Side-chain replacements in a minibinder against a Pseudomonas DUF669 protein

A loop tyrosine, its ring surrounded by binder side chains, was the most distinctive residue of the site on the target, a DUF669 domain-containing protein from Pseudomonas. All structures and binding changes described here came from computational modelling of the interface, and none was measured.

Target sequence: MPHLIYQSQFSSFTMEGFYTYSLKVKNVGLGPAVIKGYSINFEGEKQPNGHSIFETWVTFVNAQLKTKGTAHCVAGFLYADHAIEKGEEKVLLEVHFPKNALKFMEARSLVKSAVELIDTKIDYECYYGNKFTAAKRPNDMTTTPVPSNIQP

Starting binder, 76 residues: MMSKEEKAIEKLRKIEKKIEELIKDLSSIKSYVFDSDLSNKEKDEIHNDANKLLSDLIPYIGKTMNIIEKIKEAMQ

Modelled complex:
Amino acid sequence: MPHLIYQSQFSSFTMEGFYTYSLKVKNVGLGPAVIKGYSINFEGEKQPNGHSIFETWVTFVNAQLKTKGTAHCVAGFLYADHAIEKGEEKVLLEVHFPKNALKFMEARSLVKSAVELIDTKIDYECYYGNKFTAAKRPNDMTTTPVPSNIQP
Amino acid sequence: MMSKEEKAIEKLRKIEKKIEELIKDLSSIKSYVFDSDLSNKEKDEIHNDANKLLSDLIPYIGKTMNIIEKIKEAMQ
């Protein structure tokens, strides 16, 4: 039985010179998750995945930065009929905010407001054909200022 | 009227801009691939390779900014 969950993180160490927001999906279930559909909405409007959501989102983010700097986005896409294996993670979105443009808390606040404008939905199946859905909604983001490479 | 240090910073800002243009162009191929007649397997592989290259390029912007800051600090 597959079980996809969304995970998000905001860190100061993932990429040199940047604060990084990441949105991932992880299969915490016992078996493979076979992707059947992946949709993204911006401000409640369905967007073509290869064209609009990340260009629109990055444009919105960069308008908030104005002359301070430029945020850079790396967007993932989940093509149908591929599996996310047990324990596997897929990065759906990474956004890199220049450290010289914003302080950590300013970047975190911008990311929080911008992420609330997107929601995603993943339709998936197990190999037996049972159907499942994972949805990320506004306010599902968790952020920490502590670098994840520092272990207790 | 610009100092040598200010000229170097101006050149580095142009380099940063060129890297940003490369990132934009590379990101745009994902839209073309998405809309193409390639198989989903081929699309996934190309999309992941493009994203790996993007992730390799973005740090050079940070490195360029660090050089600018070093020059500014040396000017003080």

The target's tyrosine, Tyr79, lay against Phe34 on the binder's first helix and Asn40, Lys43, Asp44 and His47 on its second. Farther along the second helix, Asn51 hydrogen-bonded to the backbone of target Ala75, and Ile58 rested on target Met15, Phe18, His72 and His96. Each mutant was built on and compared with the baseline, the best design up to that point. Replaced residues always belonged to the binder, and their contact partners to the target.

With arginine in place of Lys41, the binder was predicted to bind about as well as before. Both long, positively charged side chains lay against target His82, and arginine added no contact.

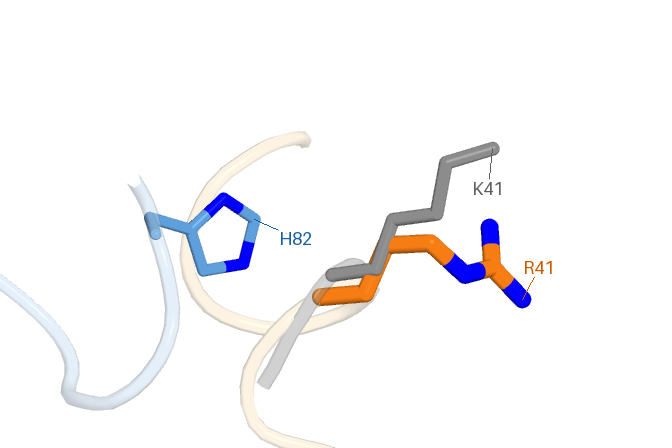
Arginine in place of Lys41 beside His82, with the old side chain gray, the new one orange and target residues blue, as in all close-ups. These views use one predicted model apiece and draw its polar contacts as dashes; only those that persist from model to model count as bonds in the text.

For threonine in place of Glu20, lysine in place of Asn40 and arginine in place of Ile58, the computed outcome was a large loss. The mutant could not be reliably positioned on the target, so its contacts were unknown. Glu20 had touched His72, Asn40 had bonded to the Ala80 backbone, and Ile58 had occupied a largely nonpolar patch. A charge there was plausibly costly, but no single replacement could be blamed.

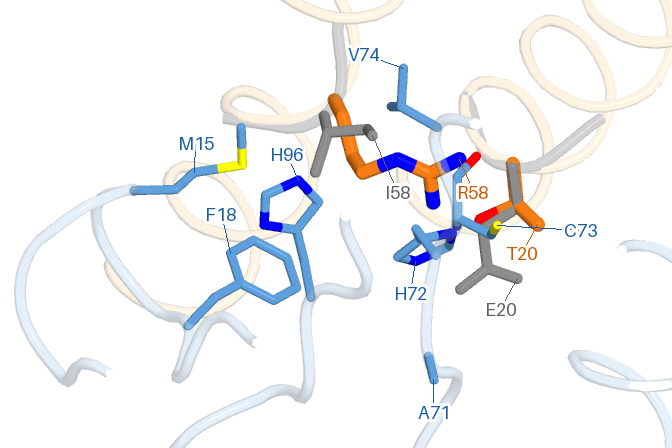
Arginine in place of Ile58 and threonine in place of Glu20, laid onto the earlier pose near target Met15, Phe18, His72 and His96.

With glutamine in place of His47, the modelled interaction was reinforced. Glutamine kept the contact with Gly76 and the hydrogen bond to the Phe77 backbone, gave up Tyr79 and the bond to Ala75, and gained a hydrogen bond to target His51. Its flexible amide may have fitted these polar partners better than a rigid ring, although binder Asp44 also lost touch with Tyr79 and binder Asn66 lost its bond to Glu16. This mutant became the baseline.

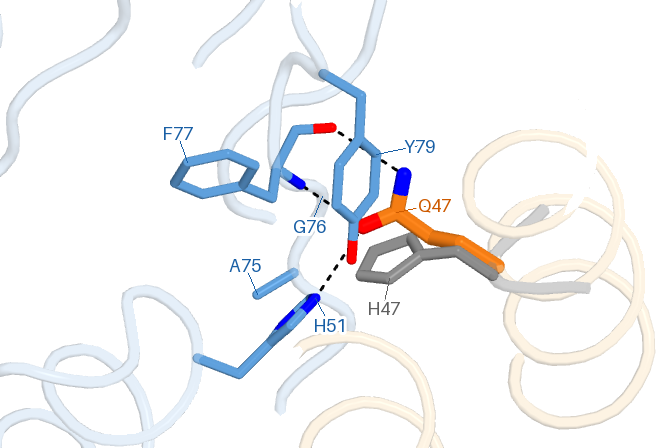
Glutamine in place of His47 among target His51, Ala75, Gly76, Phe77 and Tyr79.

Tyrosine in place of Lys41, together with glycine in place of Pro59, appeared beneficial to predicted binding. Lys41 had no lasting contact in this baseline, whereas tyrosine lay against His82 and bonded to the Asp81 backbone. Glycine only grazed Met15, on which proline had rested, but removing a proline may have relaxed the second helix. Farther along it, Met65 reached target Gly17 and Asn66 regained its bond to Glu16. Both replacements were carried forward.

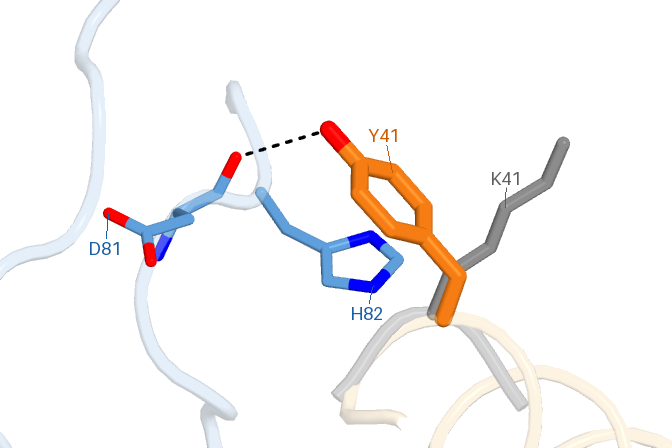
Tyrosine in place of Lys41 beside target Asp81 and His82.

The mutant with leucine in place of Phe34 was expected to bind more weakly than the baseline. Leucine still met Asn49 and Tyr79 but no longer reached Phe77, suggesting that a flat ring covered this aromatic surface better than a branched side chain.

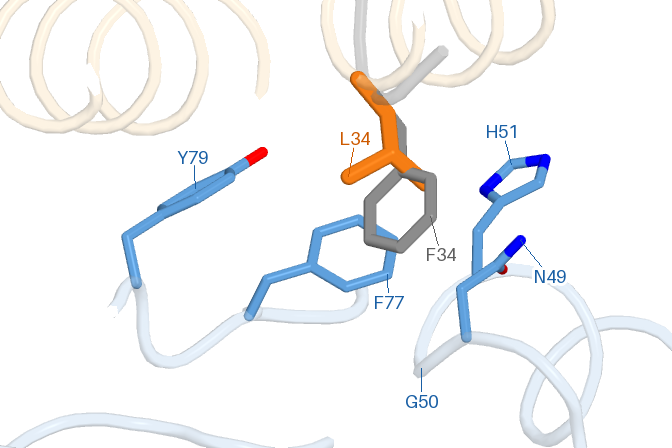
Leucine in place of Phe34 near target Asn49, Phe77 and Tyr79.

With serine in place of Ile58, the binder ended up with far weaker predicted binding. Serine retained Met15 and His96 but lost Phe18 and His72, and the small polar side chain probably left the patch underfilled. Binder Ile23 picked up His72, while the Tyr41 bond to Asp81 and the Met65 contact with Gly17 disappeared.

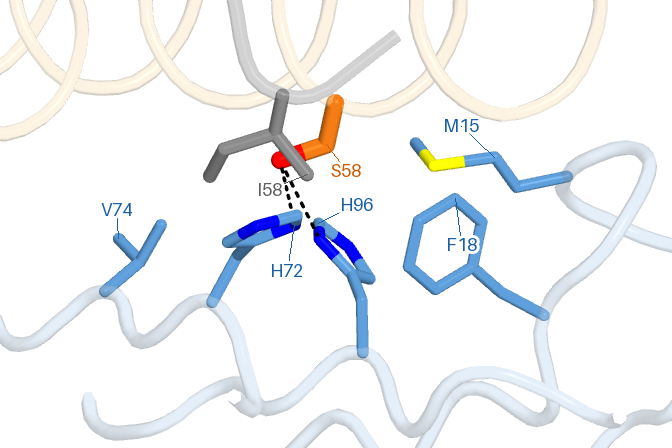
Serine in place of Ile58 facing target Met15, Phe18, His72 and His96.

The computed outcome for valine in place of Ser55 was essentially no change. Serine had only brushed Met15 and Val74, and valine did the same while also grazing Glu94, apparently too short to engage any of them firmly.

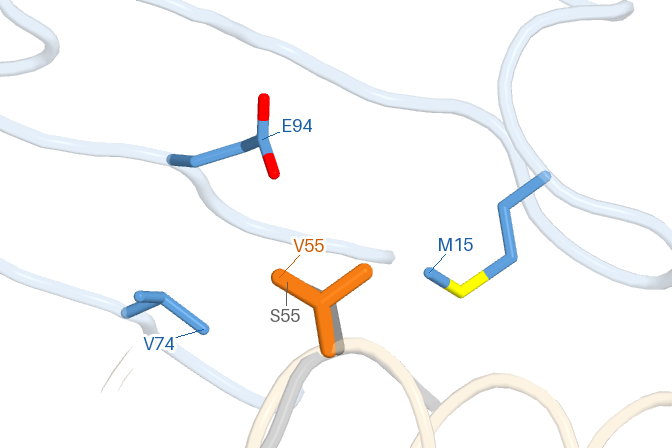
Valine in place of Ser55 near target Met15, Val74 and Glu94.

With lysine back in place of Tyr41, the modelled interaction was undisturbed, although the contacts with Asp81 and His82 vanished. The baseline kept tyrosine, but the result implied that the earlier paired gain had come mainly from glycine in place of Pro59.

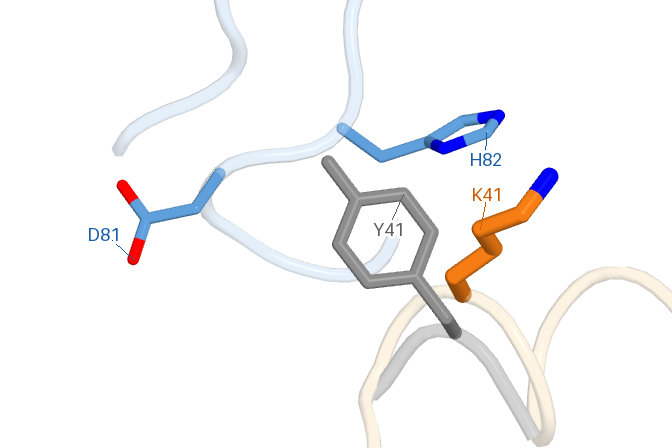
Lysine in place of Tyr41 near target Asp81 and His82.

Isoleucine in place of Leu54 appeared inconsequential for predicted binding. Both isomers skimmed Val74, with isoleucine also skimming Cys73, so the position seemed peripheral. Binder Tyr41 lost its bond to Asp81 without evident cost.

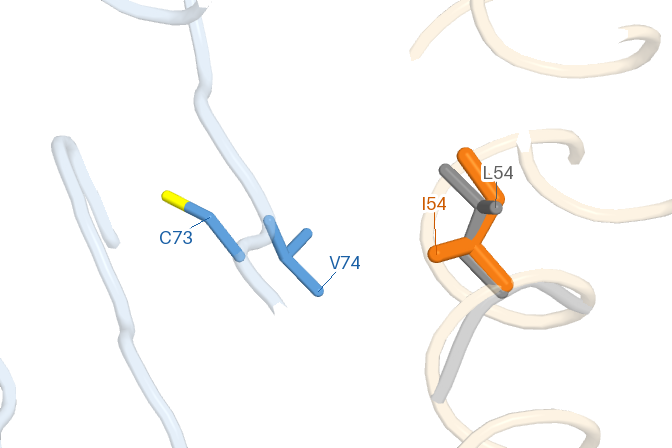
Isoleucine in place of Leu54 near target Cys73 and Val74.

The mutant with valine in place of Phe34, asparagine in place of Asp35 and methionine in place of Lys63 was expected to bind more weakly. Valine touched Asn49 and His51 but left both Phe77 and Tyr79, and uncharged methionine could not keep the salt bridge from Lys63 to Glu16. Position 35 made no regular contact either way, and the Tyr41 bond again lapsed. The loss echoed the leucine result at position 34, though the broken salt bridge may have contributed.

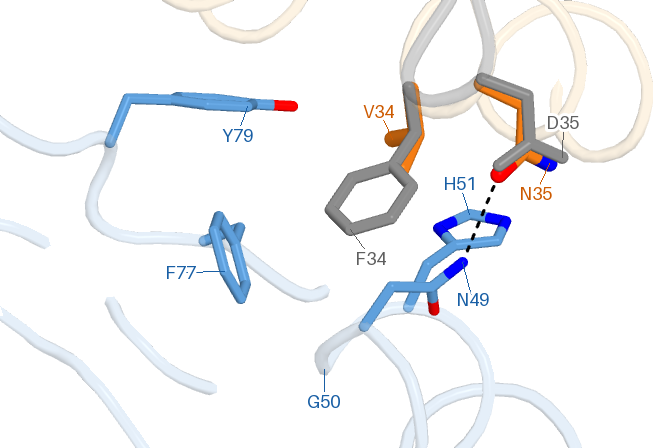
Valine in place of Phe34 and asparagine in place of Asp35 near target Asn49, His51, Phe77 and Tyr79.

With glutamine in place of Asp44, arginine in place of Ser55 and valine in place of Asn66, the binder was predicted to bind better. Aspartate had touched only His82, whereas the longer glutamine also lay against Tyr79 and bonded to its backbone. Arginine reached farther than serine or valine, resting on Val74 and forming a salt bridge with Glu94. Val66 stayed against Glu16 without asparagine's hydrogen bond. The new polar contacts offered a likely explanation, but their shares were not separated. All three replacements entered the baseline.

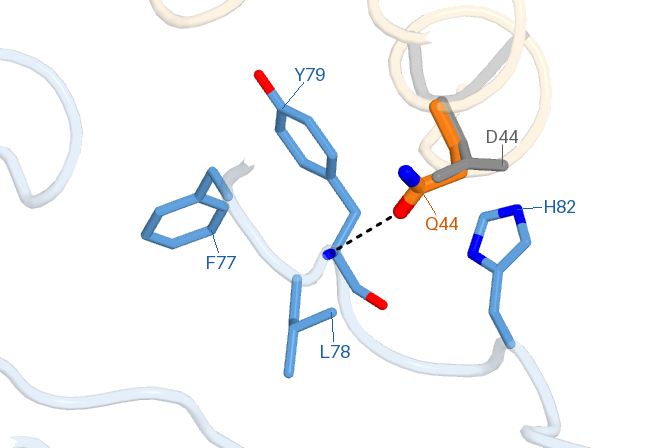
Glutamine in place of Asp44 beside target Phe77, Leu78, Tyr79 and His82.

For valine in place of Ile29 and lysine in place of Glu45, the computed outcome was neither gain nor loss. Neither position engaged the target before or after, which probably explained why even a charge reversal was tolerated.

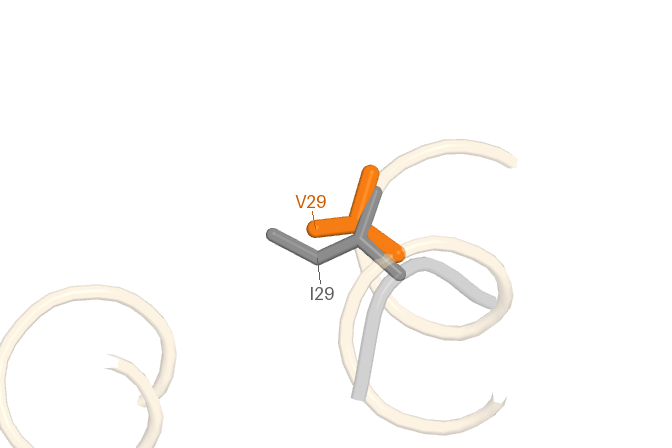
Valine in place of Ile29, with no target residue close enough to be drawn.

With lysine in place of Ser31, serine in place of Asp56 and isoleucine in place of Thr64, the modelled interaction held about level. Lysine settled against target His51, which serine had only grazed, to no evident benefit. Positions 56 and 64 remained without persistent contacts.

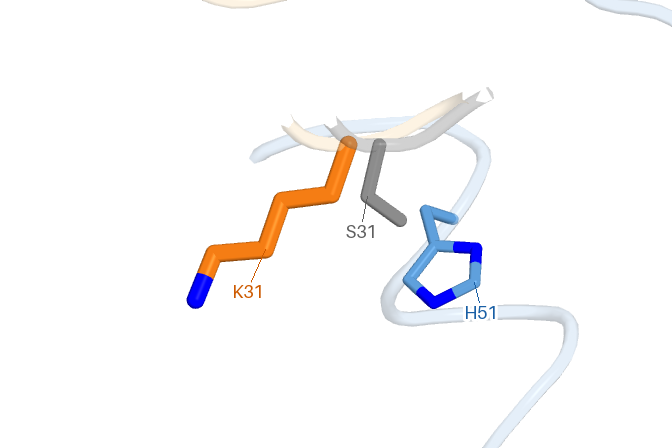
Lysine in place of Ser31 beside target His51.

Histidine in place of Phe34, with arginine in place of Lys63, appeared neutral for predicted binding. Histidine preserved the contacts with Asn49, Phe77 and Tyr79 and added a hydrogen bond to Tyr79, while arginine preserved the Glu16 salt bridge. Nearby, the bond to the Phe77 backbone passed from binder Gln47 to Gln44. Retaining a ring and a positive charge seemed sufficient.

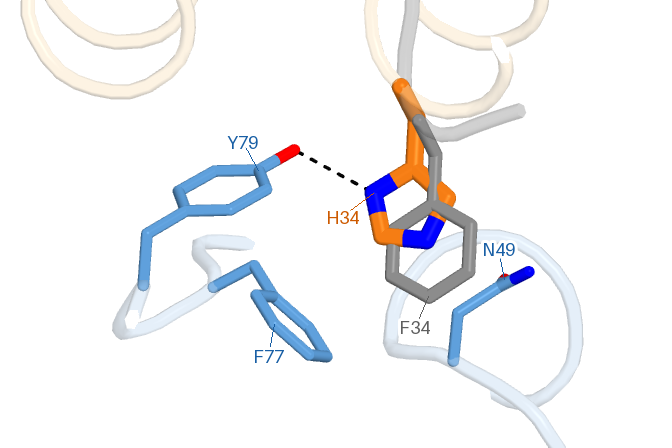
Histidine in place of Phe34 against target Asn49, Phe77 and Tyr79.

The mutant with alanine in place of Gly59 and leucine in place of Met65 was expected to bind about as tightly as the baseline. Alanine made firmer contact with Met15, while leucine kept Phe18 but lost Gly17 and Pro98. These changes may have been minor or may have offset each other.

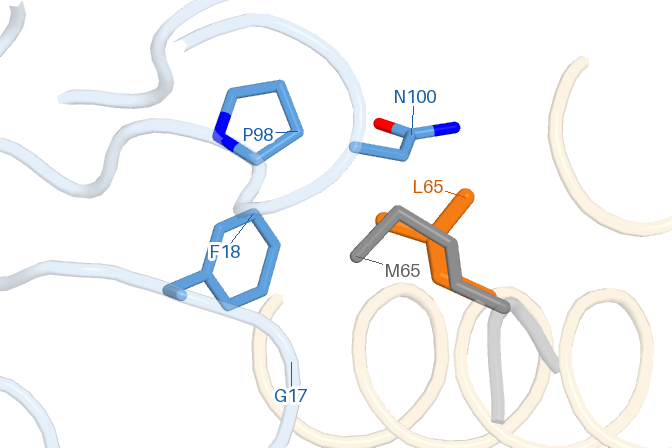
Leucine in place of Met65 near target Gly17, Phe18 and Pro98.

With glutamate in place of Ser28, predicted binding ended up much as before. Neither side chain made sustained contact with the target, so the added charge apparently had no partner.

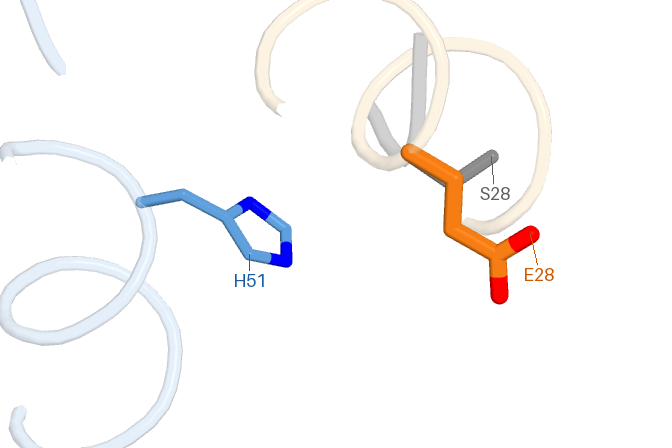
Glutamate in place of Ser28, with target His51 nearby.

For valine in place of both Asn51 and Met65, the computed outcome was a loss. Val51 still touched Val74 but had no amide to bond to the Ala75 backbone. Val65 lost Gly17, Phe18 and Pro98 and merely brushed Asn100. Either change could have been responsible, and a new bond from binder Gln44 to the Phe77 backbone did not compensate.

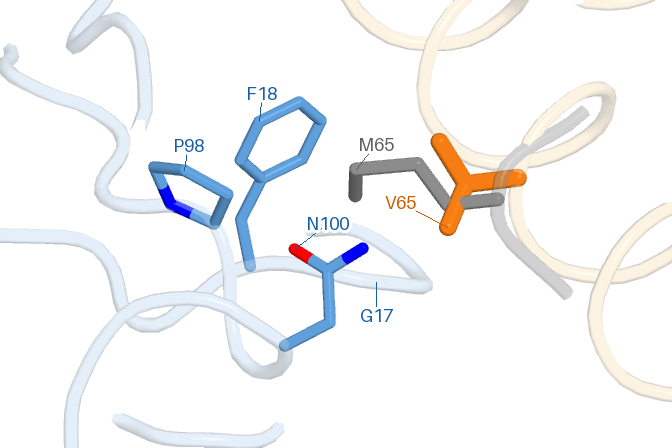
Valine in place of Met65 near target Gly17, Phe18, Pro98 and Asn100.

The best design overall carried Tyr41, Gln44, Gln47, Arg55, Gly59 and Val66. Its interface was modelled with confidence, and it was predicted to bind far better than the starting binder.

Final sequence: MMSKEEKAIEKLRKIEKKIEELIKDLSSIKSYVFDSDLSNYEKQEIQNDANKLLRDLIGYIGKTMVIIEKIKEAMQ

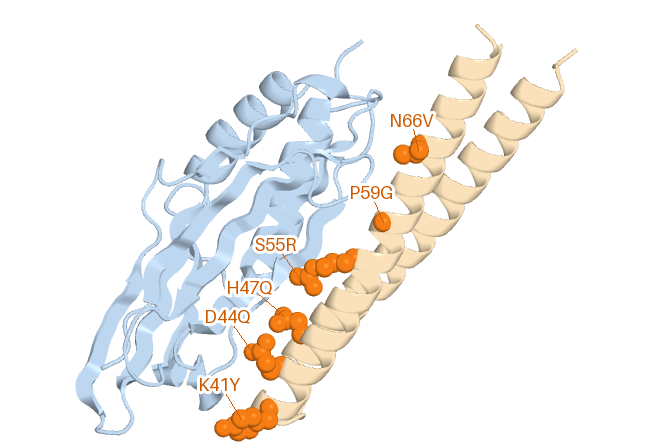
The final complex, with the target pale blue, the binder pale orange and side chains that differ from the start shown as orange spheres.

The predictions favored a binder with nonpolar or aromatic anchors on either side of a run of hydrogen bonds to the target backbone. The clearest preferences were for a bulky hydrophobic side chain at binder position 58, against target Met15, Phe18, His72 and His96, and an aromatic ring at 34, against target Phe77 and Tyr79. Amides at binder positions 40, 44, 47 and 51 suited the backbone from target Ala75 to Ala80, although only Gln47 was tested alone. Evidence from combined replacements also favored long, positive side chains at 55 and 63, opposite target Glu94 and Glu16, and methionine or leucine at 65, reaching target Phe18.

The predictions argued against a small polar residue at 58, leucine or valine at 34 and, by inference, proline at 59, where glycine or alanine served. Charge at 58 and valine at 51 or 65 were suspect but never isolated. The replacements tried at binder positions 28, 29, 31, 41, 45, 54, 56 and 64 appeared to matter little to computed binding.